Biochemist: The target is thioredoxin domain-containing protein 17 from Hexacorallia, with this sequence: MAAEQKPTQLQVEGLQNLETTIQENADEKRKFVMFIGAIDETGDSWCPDCRDAEPVVEKGLNSAPSDSVFILVVVGDRPTWKDPNNEFRTGKYKLTGIPTLVEIGTQKRLGPDECKKQDLVDMFFKD

The starting design is a 74-residue minibinder: QIKLYMSKKDIKDTEKEFIKKIKELKGDKNRKLNDDFAFRLLMKSFMKNHPGQGWEYYKQAFKIAKKLIKIYLN

Folding the sequences together gives this model.
């Protein structure tokens, strides 16, 4: 019942799928992306910072415009992410850590430590 | 109490819990599900409901979730 205020949420894997998803949404629609590690055999993300940030960001979506889009982007398992040639490190996003939260079309960015702080995440989605 | 492995009852209860959760997720109009997204949501819910269990317990849950998503997410 309360969830109808949240943006549309989806998950993609890989840079090409992310770019396709961005292009499929209207330019004027606000688009938020969280880059995270894959779920491993433990049933949770291999990335501790991602595990800590996910509930904070989920709650923060209540502050985002209801007509926006939130995209979880899986950057890979641990070996894939640790590869310095990972497409999210070398490509346009230039990630140095995960989780990273960005708004497409802006310079707004929250890094791993910031994504765990409810007030920073809430503000990120509001402004 | 830490459980290292799922009992027969745990397996049946977990299957019921996952089937119920999959139906709830399918009704959520704000989420565009695929198998991987549904799997993430199932496991996050399960770990929240069943904290502090052993590695093999969660590995069993992992396998059950993968199986049930293939059956029920369509």
């Amino acid at each position: 019942m309360a969830a109808e205020q949240k943006p549309t949420q989806l998950q993609v894997e890989g840079l090409q799928n992310l770019e396709t998803t961005i292009q499929e949404n209207a330019d004027e629609k606000r688009k938020f992306v969280m880059f995270i590690g894959a779920i491993d055999e433990t049933g949770d993300s291999w990335c501790p910072d991602c595990r800590d940030a996910e509930p904070v960001v989920e709650k923060g979506l209540n502050s985002a415009p209801s007509d926006s889009v939130f995209i979880l982007v899986v950057v890979g398992d641990r070996p894939t992410w640790k590869d310095p040639n990972n497409e999210f490190r070398t490509g346009k996003y230039k990630l140095t850590g995960i989780p990273t939260l960005v708004e497409i079309g802006t310079q707004k960015r929250l890094g791993p430590d910031e994504c765990k702080k409810q007030d920073l995440v809430d503000m990120f989605f509001k402004d | 109490q830490i459980k290292l492995y799922m009992s027969k009852k745990d397996i049946k209860d977990t299957e019921k819990e996952f089937i119920k959760k999959i139906k709830e997720l399918k009704g959520d109009k704000n989420r565009k599900l695929n198998d991987d997204f549904a799997f993430r949501l199932l496991m996050k819910s399960f770990m929240k409901n069943h904290p502090g269990q052993g590695w093999e317990y969660y590995k069993q849950a992992f396998k059950i979730a993968k199986k049930l998503i293939k059956i029920y997410l369509n």

How does it sit on the target?

Structural biologist: All the structures and outcomes here are computed predictions, untested by experiment. The binder's loop from Asn30 to Asn34 runs along the target strand from Thr8 to Gln11. Helix 2 sets Phe37 against that strand and reaches the target's Glu54 and its loop from Gly37 to Asp44. Helix 3 also meets that loop.

Biochemist: The first round puts R40A and M43Q into the binder. What do those residues touch, and what happens?

Structural biologist: Both are in helix 2. Arg40 hydrogen-bonds to the target's Gln11 and Gly37 backbone, lies against Ile36 and Ile39, and forms a salt bridge with Glu54. Met43 covers target Gly43. The variant is a far poorer predicted binder, with no reliable placement. Either mutation could be responsible. The start remains the reference, the best design so far and the one each round builds on.

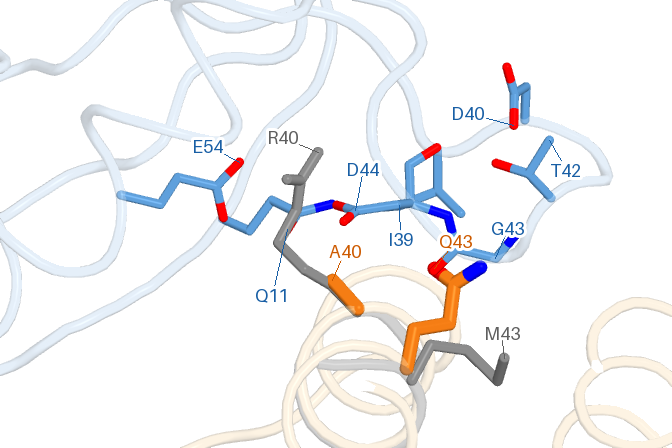
R40A and M43Q overlaid on the reference pose near target Gln11, Ile39, Gly43 and Glu54, with old side chains gray, new ones orange and target residues blue. Throughout, dashed lines are the polar contacts of just the one model drawn; a bond that most other predictions lack is treated as absent in the text.

Biochemist: What about N30Y?

Structural biologist: In the binder's loop, Asn30 hydrogen-bonds to the backbone of target Ala3 and pairs backbone to backbone with Gln9. The modelled interaction gets much weaker, and the pose becomes uncertain. A bulky ring probably cannot stand in for the short amide's hydrogen bond.

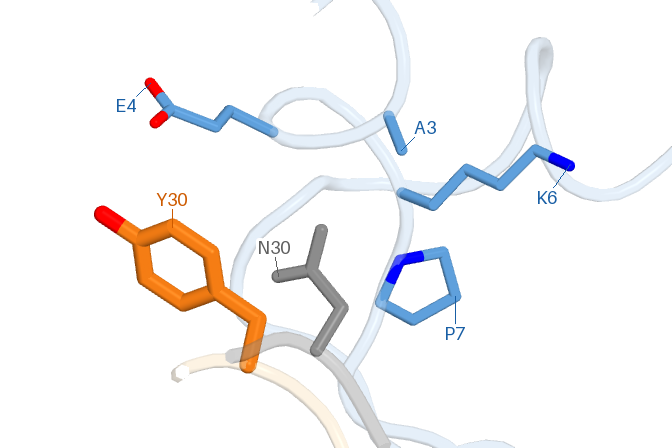
N30Y overlaid on the reference pose near target Ala3, Glu4, Lys6 and Pro7.

Biochemist: And R40E?

Structural biologist: This time only Arg40 changes, the residue spanning target Gln11, Gly37, Ile39 and Glu54. The result is a far poorer predicted binder, without a trustworthy pose. Glutamate cannot donate arginine's hydrogen bonds, and its negative charge may be unwelcome near target Glu54.

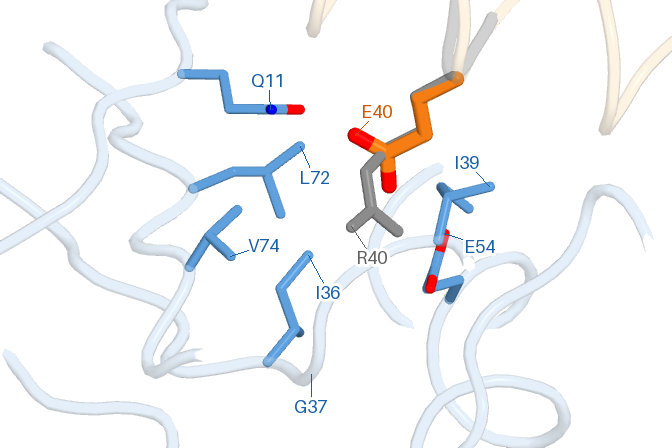
R40E overlaid on the reference pose near target Gln11, Gly37, Ile39 and Glu54.

Biochemist: What does W55K do in helix 3?

Structural biologist: Trp55 rests against target Glu41 and Thr42. With lysine the modelled interaction gets stronger, and this becomes the reference. Lys55 touches just Thr42, while the binder's Tyr58 now meets target Thr42 and its Phe62 meets target Gly43. Removing the large ring may let the helix settle, and a positive charge plausibly suits this acidic loop, although no salt bridge appears.

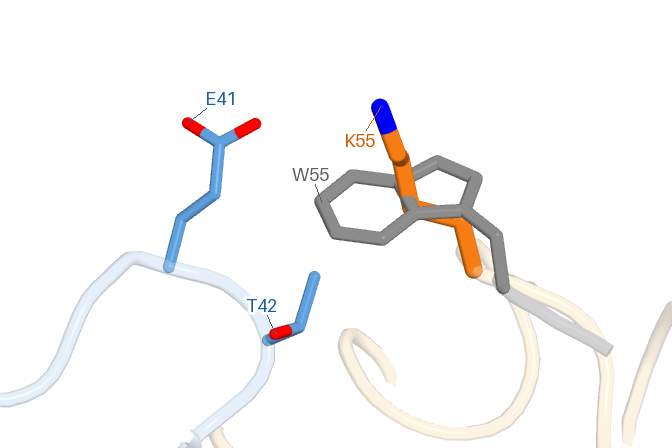
W55K beside target Glu41 and Thr42.

Biochemist: How does K32Q fare?

Structural biologist: Lys32, in the binder's loop, leans on target Thr8 and shares a backbone hydrogen bond with Gln9. Predicted binding is about the same, so the reference stays. Glutamine keeps both contacts, suggesting that the charge matters little.

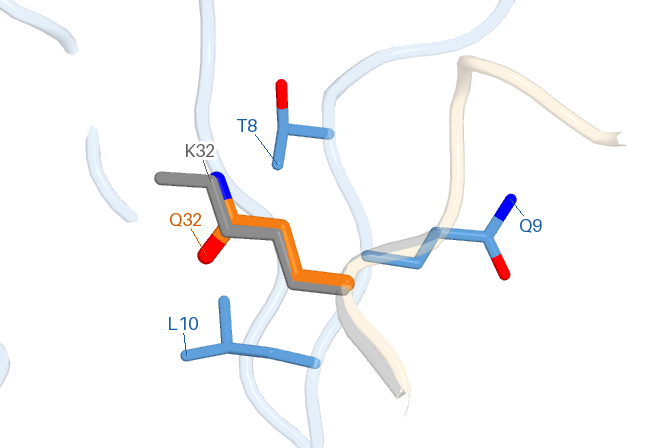
K32Q beside target Thr8, Gln9 and Leu10.

Biochemist: And N34A, in the same loop?

Structural biologist: Asn34 hydrogen-bonds to the backbone of target Gln11. Alanine makes a far poorer predicted binder, and no dependable complex emerges. A methyl group cannot supply that bond, which likely helps fasten the loop to the strand.

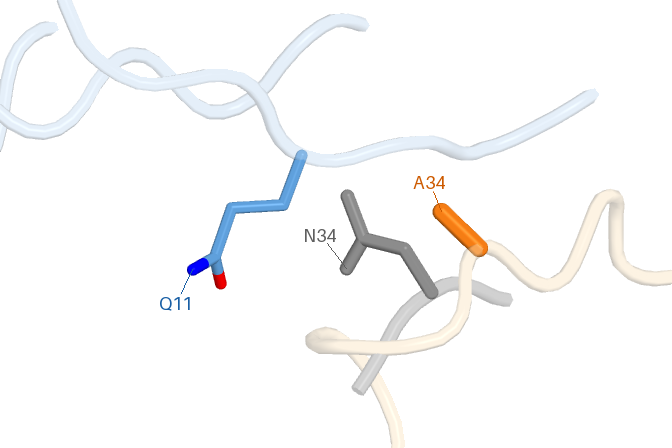
N34A overlaid on the reference pose beside target Gln11.

Biochemist: What happens with K32G?

Structural biologist: Lys32 has its side chain on target Thr8 and its backbone bonded to Gln9. The modelled interaction gets weaker. Glycine keeps the backbone bond but gives up Thr8. Farther off, binder Phe39 loses target Ile39, binder Arg40 its bond to target Gln11, and binder Lys55 its contact with target Thr42. Lost packing and a more flexible loop may loosen the wider interface.

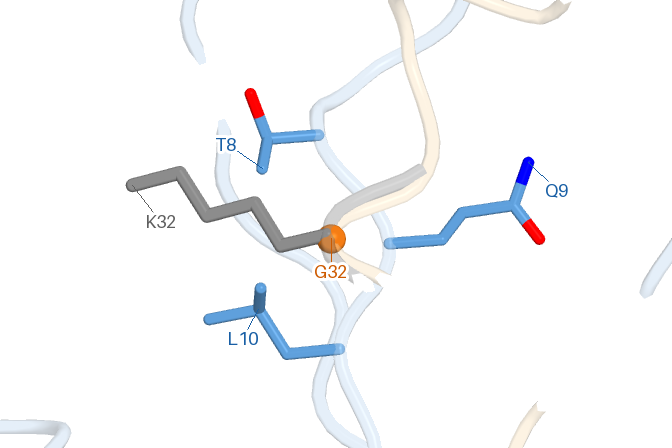
K32G beside target Thr8, Gln9 and Leu10.

Biochemist: Next is F39L, in helix 2.

Structural biologist: The binder's Phe39 sits against the target's Ile39. Leucine gives a far better predicted binder and joins Lys55 in the reference. Yet it only grazes Ile39 in this model, so the contacts do not explain the large gain.

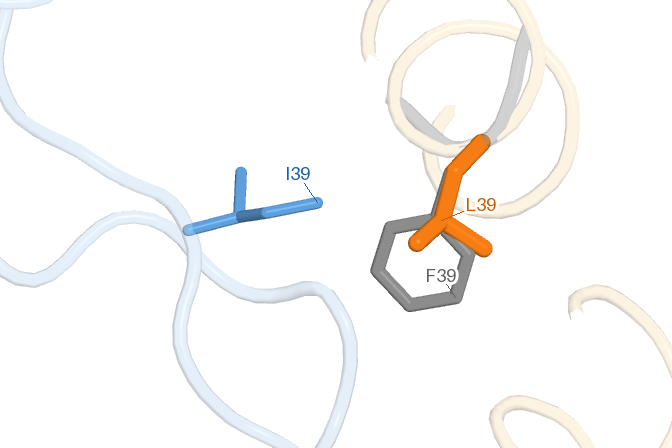
F39L beside target Ile39.

Biochemist: What about R31L together with M47K?

Structural biologist: Arg31, in the binder's loop, lies on target Gln9 and forms a salt bridge with Glu58. Met47, in helix 2, touches target Thr42, Gly43 and Asp44. The modelled interaction gets stronger, and both mutations are carried forward. Leu31 keeps Gln9 but forfeits the bridge. Lys47 still touches Gly43 and Asp44, adding a hydrogen bond to the Thr42 backbone and a salt bridge with Asp44. Binder Lys44 now bridges to target Glu58, and binder Phe62 reaches target Asp40. Lysine looks well matched to the acidic loop, but neither mutation can be credited alone.

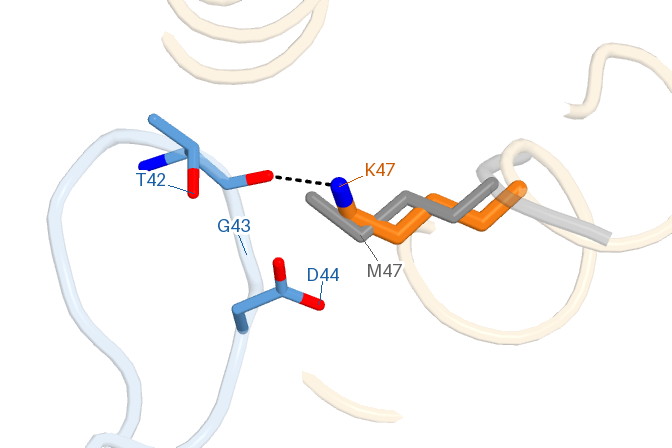
M47K beside target Thr42, Gly43 and Asp44.

Biochemist: How about D36P?

Structural biologist: Asp36, in helix 2, is close to another negative charge, target Glu13. The modelled interaction is essentially unchanged, and the reference stands. Proline just brushes target Gln11, and binder Asn30 loses a contact it has in the reference with target Lys6. The repulsion may be minor, or its relief offset by proline's own costs.

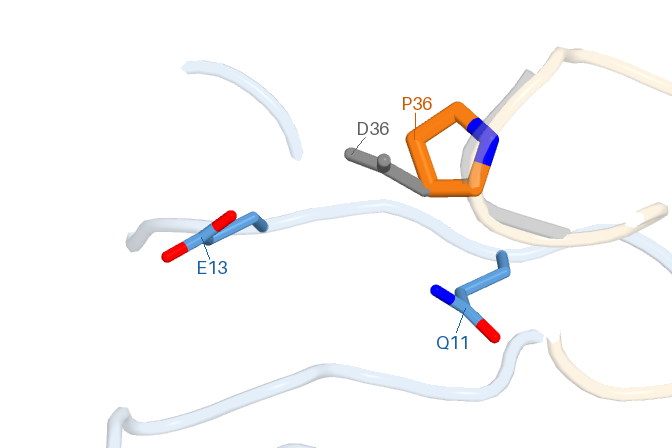
D36P beside target Gln11 and Glu13.

Biochemist: And F37S with K44R, both in helix 2?

Structural biologist: Phe37 nestles among target Gln9, Leu10, Gln11 and Leu72. Lys44 lies against target Glu54 and forms salt bridges with it and Glu58. This pair makes a poorer predicted binder. Ser37 retains only Gln11 and Arg44 only the Glu58 bridge. Binder Arg40 picks up target Leu72 and a Glu54 bridge that the reference now lacks, while binder Asn30 loses target Lys6. The missing ring is a plausible cause, though this round cannot separate the mutations.

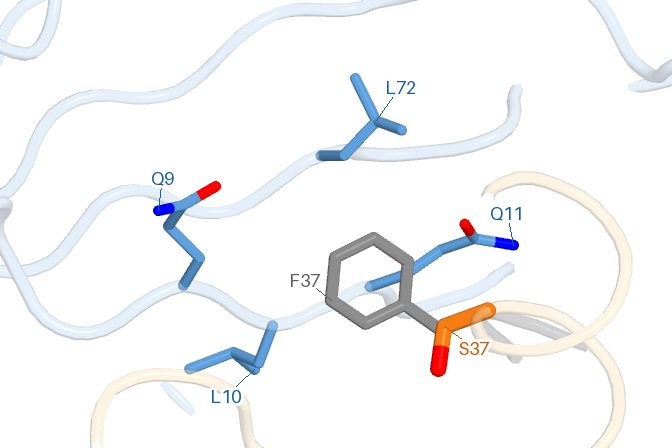
F37S beside target Gln9, Leu10, Gln11 and Leu72.

Biochemist: What does R40D do?

Structural biologist: In the reference, Arg40 hydrogen-bonds to target Gln11 and the Gly37 backbone and rests on Ile39. With aspartate the modelled interaction is far weaker, and the binder cannot be placed with confidence. A short acid presumably lacks both the reach and the hydrogen-bond donors for this site.

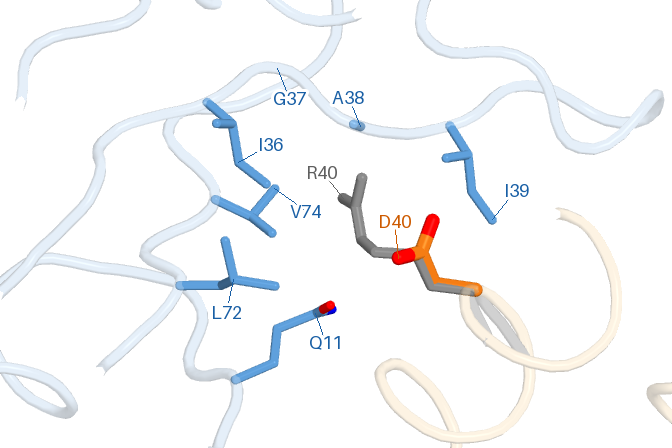
R40D overlaid on the reference pose near target Gln11, Gly37 and Ile39.

Biochemist: And K32R?

Structural biologist: Lys32 still contacts target Thr8 and the Gln9 backbone. The variant is about as good a predicted binder as the reference, which is kept. Arginine makes the same contacts, so another long side chain seems to serve equally well.

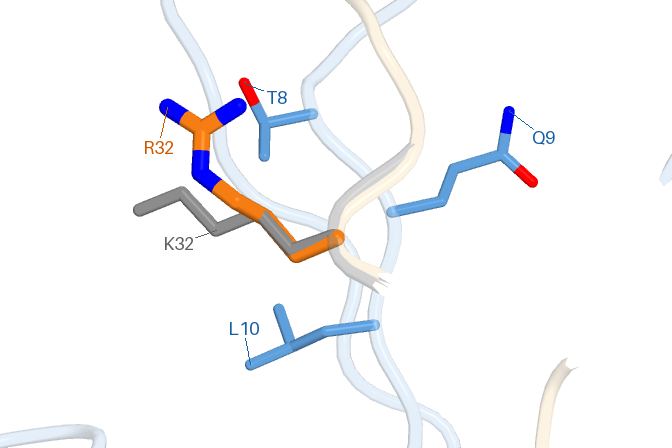
K32R beside target Thr8, Gln9 and Leu10.

Biochemist: What about K59T, in helix 3?

Structural biologist: Lys59 lies across target Glu41 and Thr42. The modelled interaction holds about level, and lysine stays. Threonine scarcely reaches either residue, which suggests that this packing contributes little.

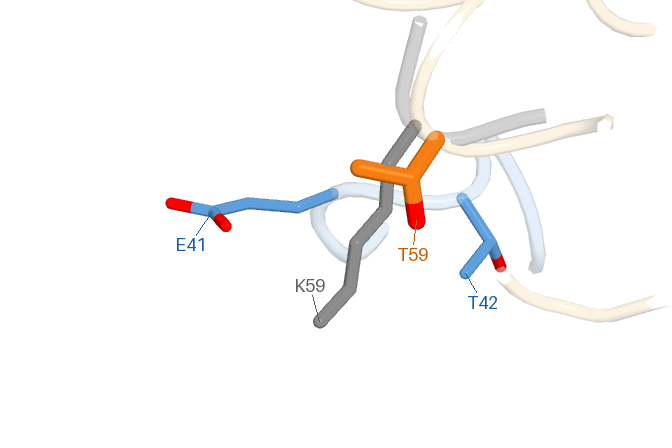
K59T beside target Glu41 and Thr42.

Biochemist: How does K32Q behave on the current reference?

Structural biologist: It again replaces the lysine touching target Thr8 and Gln9. Predicted binding hardly moves, and the mutation is not kept. Glutamine preserves the packing and the backbone bond. Binder Asn30 slips off target Lys6, apparently at little cost.

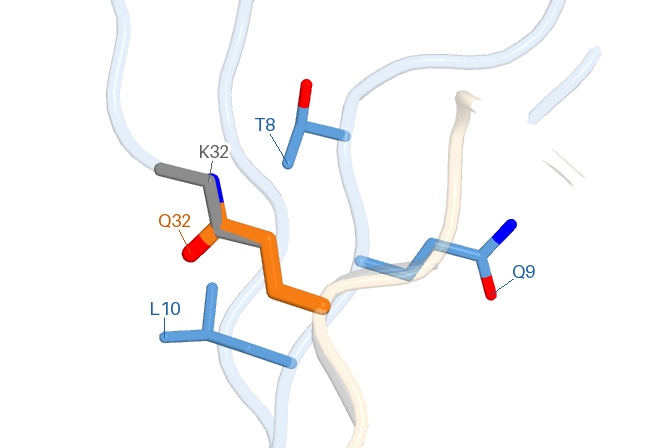
K32Q near target Thr8, Gln9 and Leu10.

Biochemist: And K32Q combined with F37S?

Structural biologist: Between them, Lys32 and Phe37 cover the target strand from Thr8 to Gln11, plus Leu72. The modelled interaction gets weaker. Gln32 keeps lysine's contacts and adds target Leu10, Ser37 holds only Gln11, and binder Arg40 gains target Leu72. Since K32Q alone is neutral on this reference, the loss points to F37S. Serine is probably too small and polar to replace the ring.

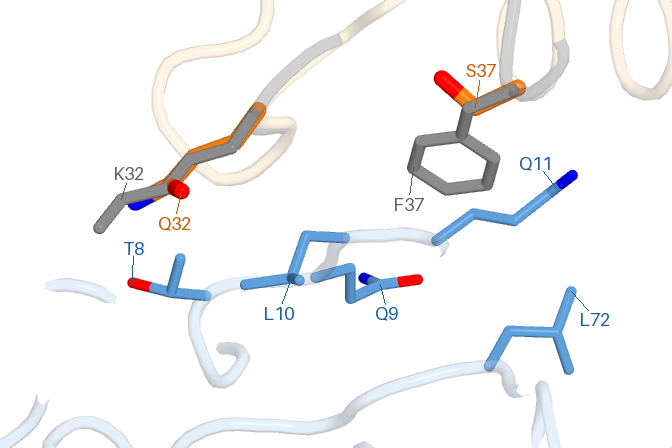
K32Q and F37S beside target Thr8, Gln9, Leu10, Gln11 and Leu72.

Biochemist: What happens with K29G?

Structural biologist: Lys29, in the binder's loop, has no persistent contact with the target. There is no appreciable change in predicted binding, and the reference remains. Glycine makes no lasting contact either, which may be why it is tolerated here and costly at position 32.

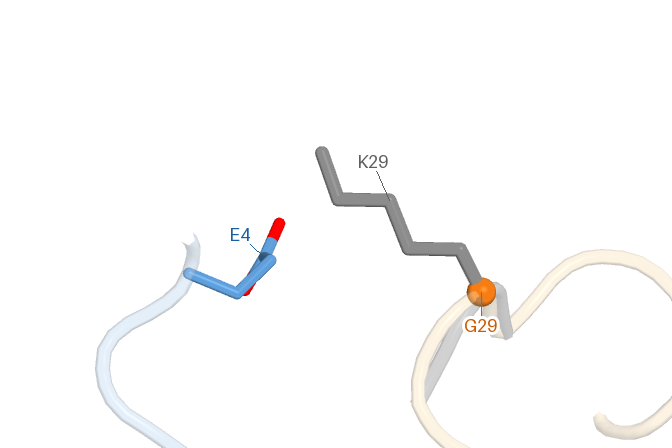
K29G near target Glu4.

Biochemist: And L39F with F62M?

Structural biologist: In the reference, Leu39 rests against target Ile39, and Phe62 in helix 3 against target Asp40, Glu41 and Gly43. The modelled interaction comes out about the same, so neither mutation is kept. Phe39 touches Ile39, while Met62 keeps Glu41 and Gly43. Binder Lys55 gains packing and a salt bridge with target Glu41, and binder Lys59 loses target Thr42. Given the earlier gain from F39L, reversing it might be expected to hurt. Met62 and the new bridge may compensate, or leucine may matter less in this background.

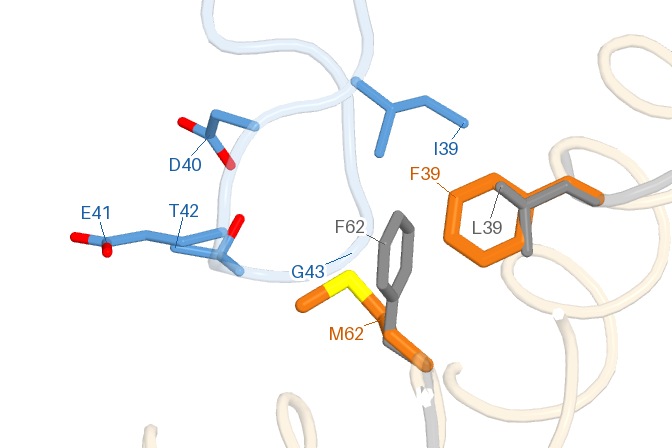
L39F and F62M beside target Ile39, Asp40, Glu41, Thr42 and Gly43.

Biochemist: Which design is best overall?

Structural biologist: The one carrying R31L, F39L, M47K and W55K. It is a far better predicted binder than the start, with a confidently modelled interface. Its sequence is: QIKLYMSKKDIKDTEKEFIKKIKELKGDKNLKLNDDFALRLLMKSFKKNHPGQGKEYYKQAFKIAKKLIKIYLN

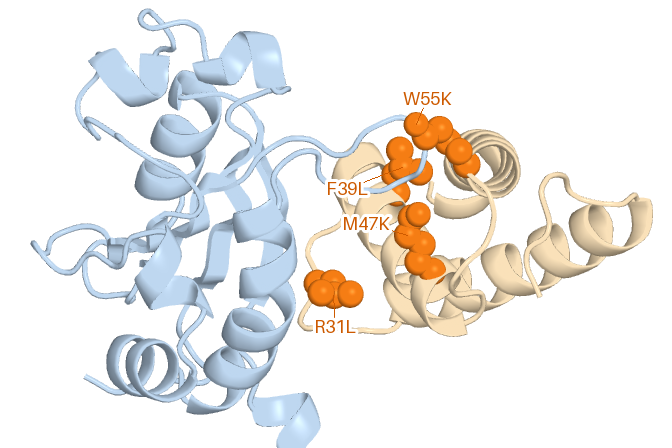
The whole final complex, with the target pale blue, the binder pale orange and side chains that differ from the start as orange spheres.

Biochemist: So what does this target want from a binder?

Structural biologist: The predictions favor a loop paired with the target's backbone at Gln9, held by short hydrogen-bonding amides at binder positions 30 and 34. Between them, position 32 needs a side chain that reaches target Thr8, and lysine, glutamine and arginine all serve. In helix 2 they favor a large hydrophobic ring at 37, against the target strand and Leu72, and arginine at 40, bonding to target Gln11 and Gly37.

Toward the target's acidic surface, the favored design carries lysines at 44, 47 and 55, though only the benefit at 55 is isolated, and Lys47 arrives together with Leu31. Leucine is preferred to phenylalanine at 39, at least in one background. Binder positions 29, 36 and 59 tolerate the substitutions tried. The predictions argue against an acid at 40, tyrosine at 30, alanine at 34, serine at 37 and glycine at 32.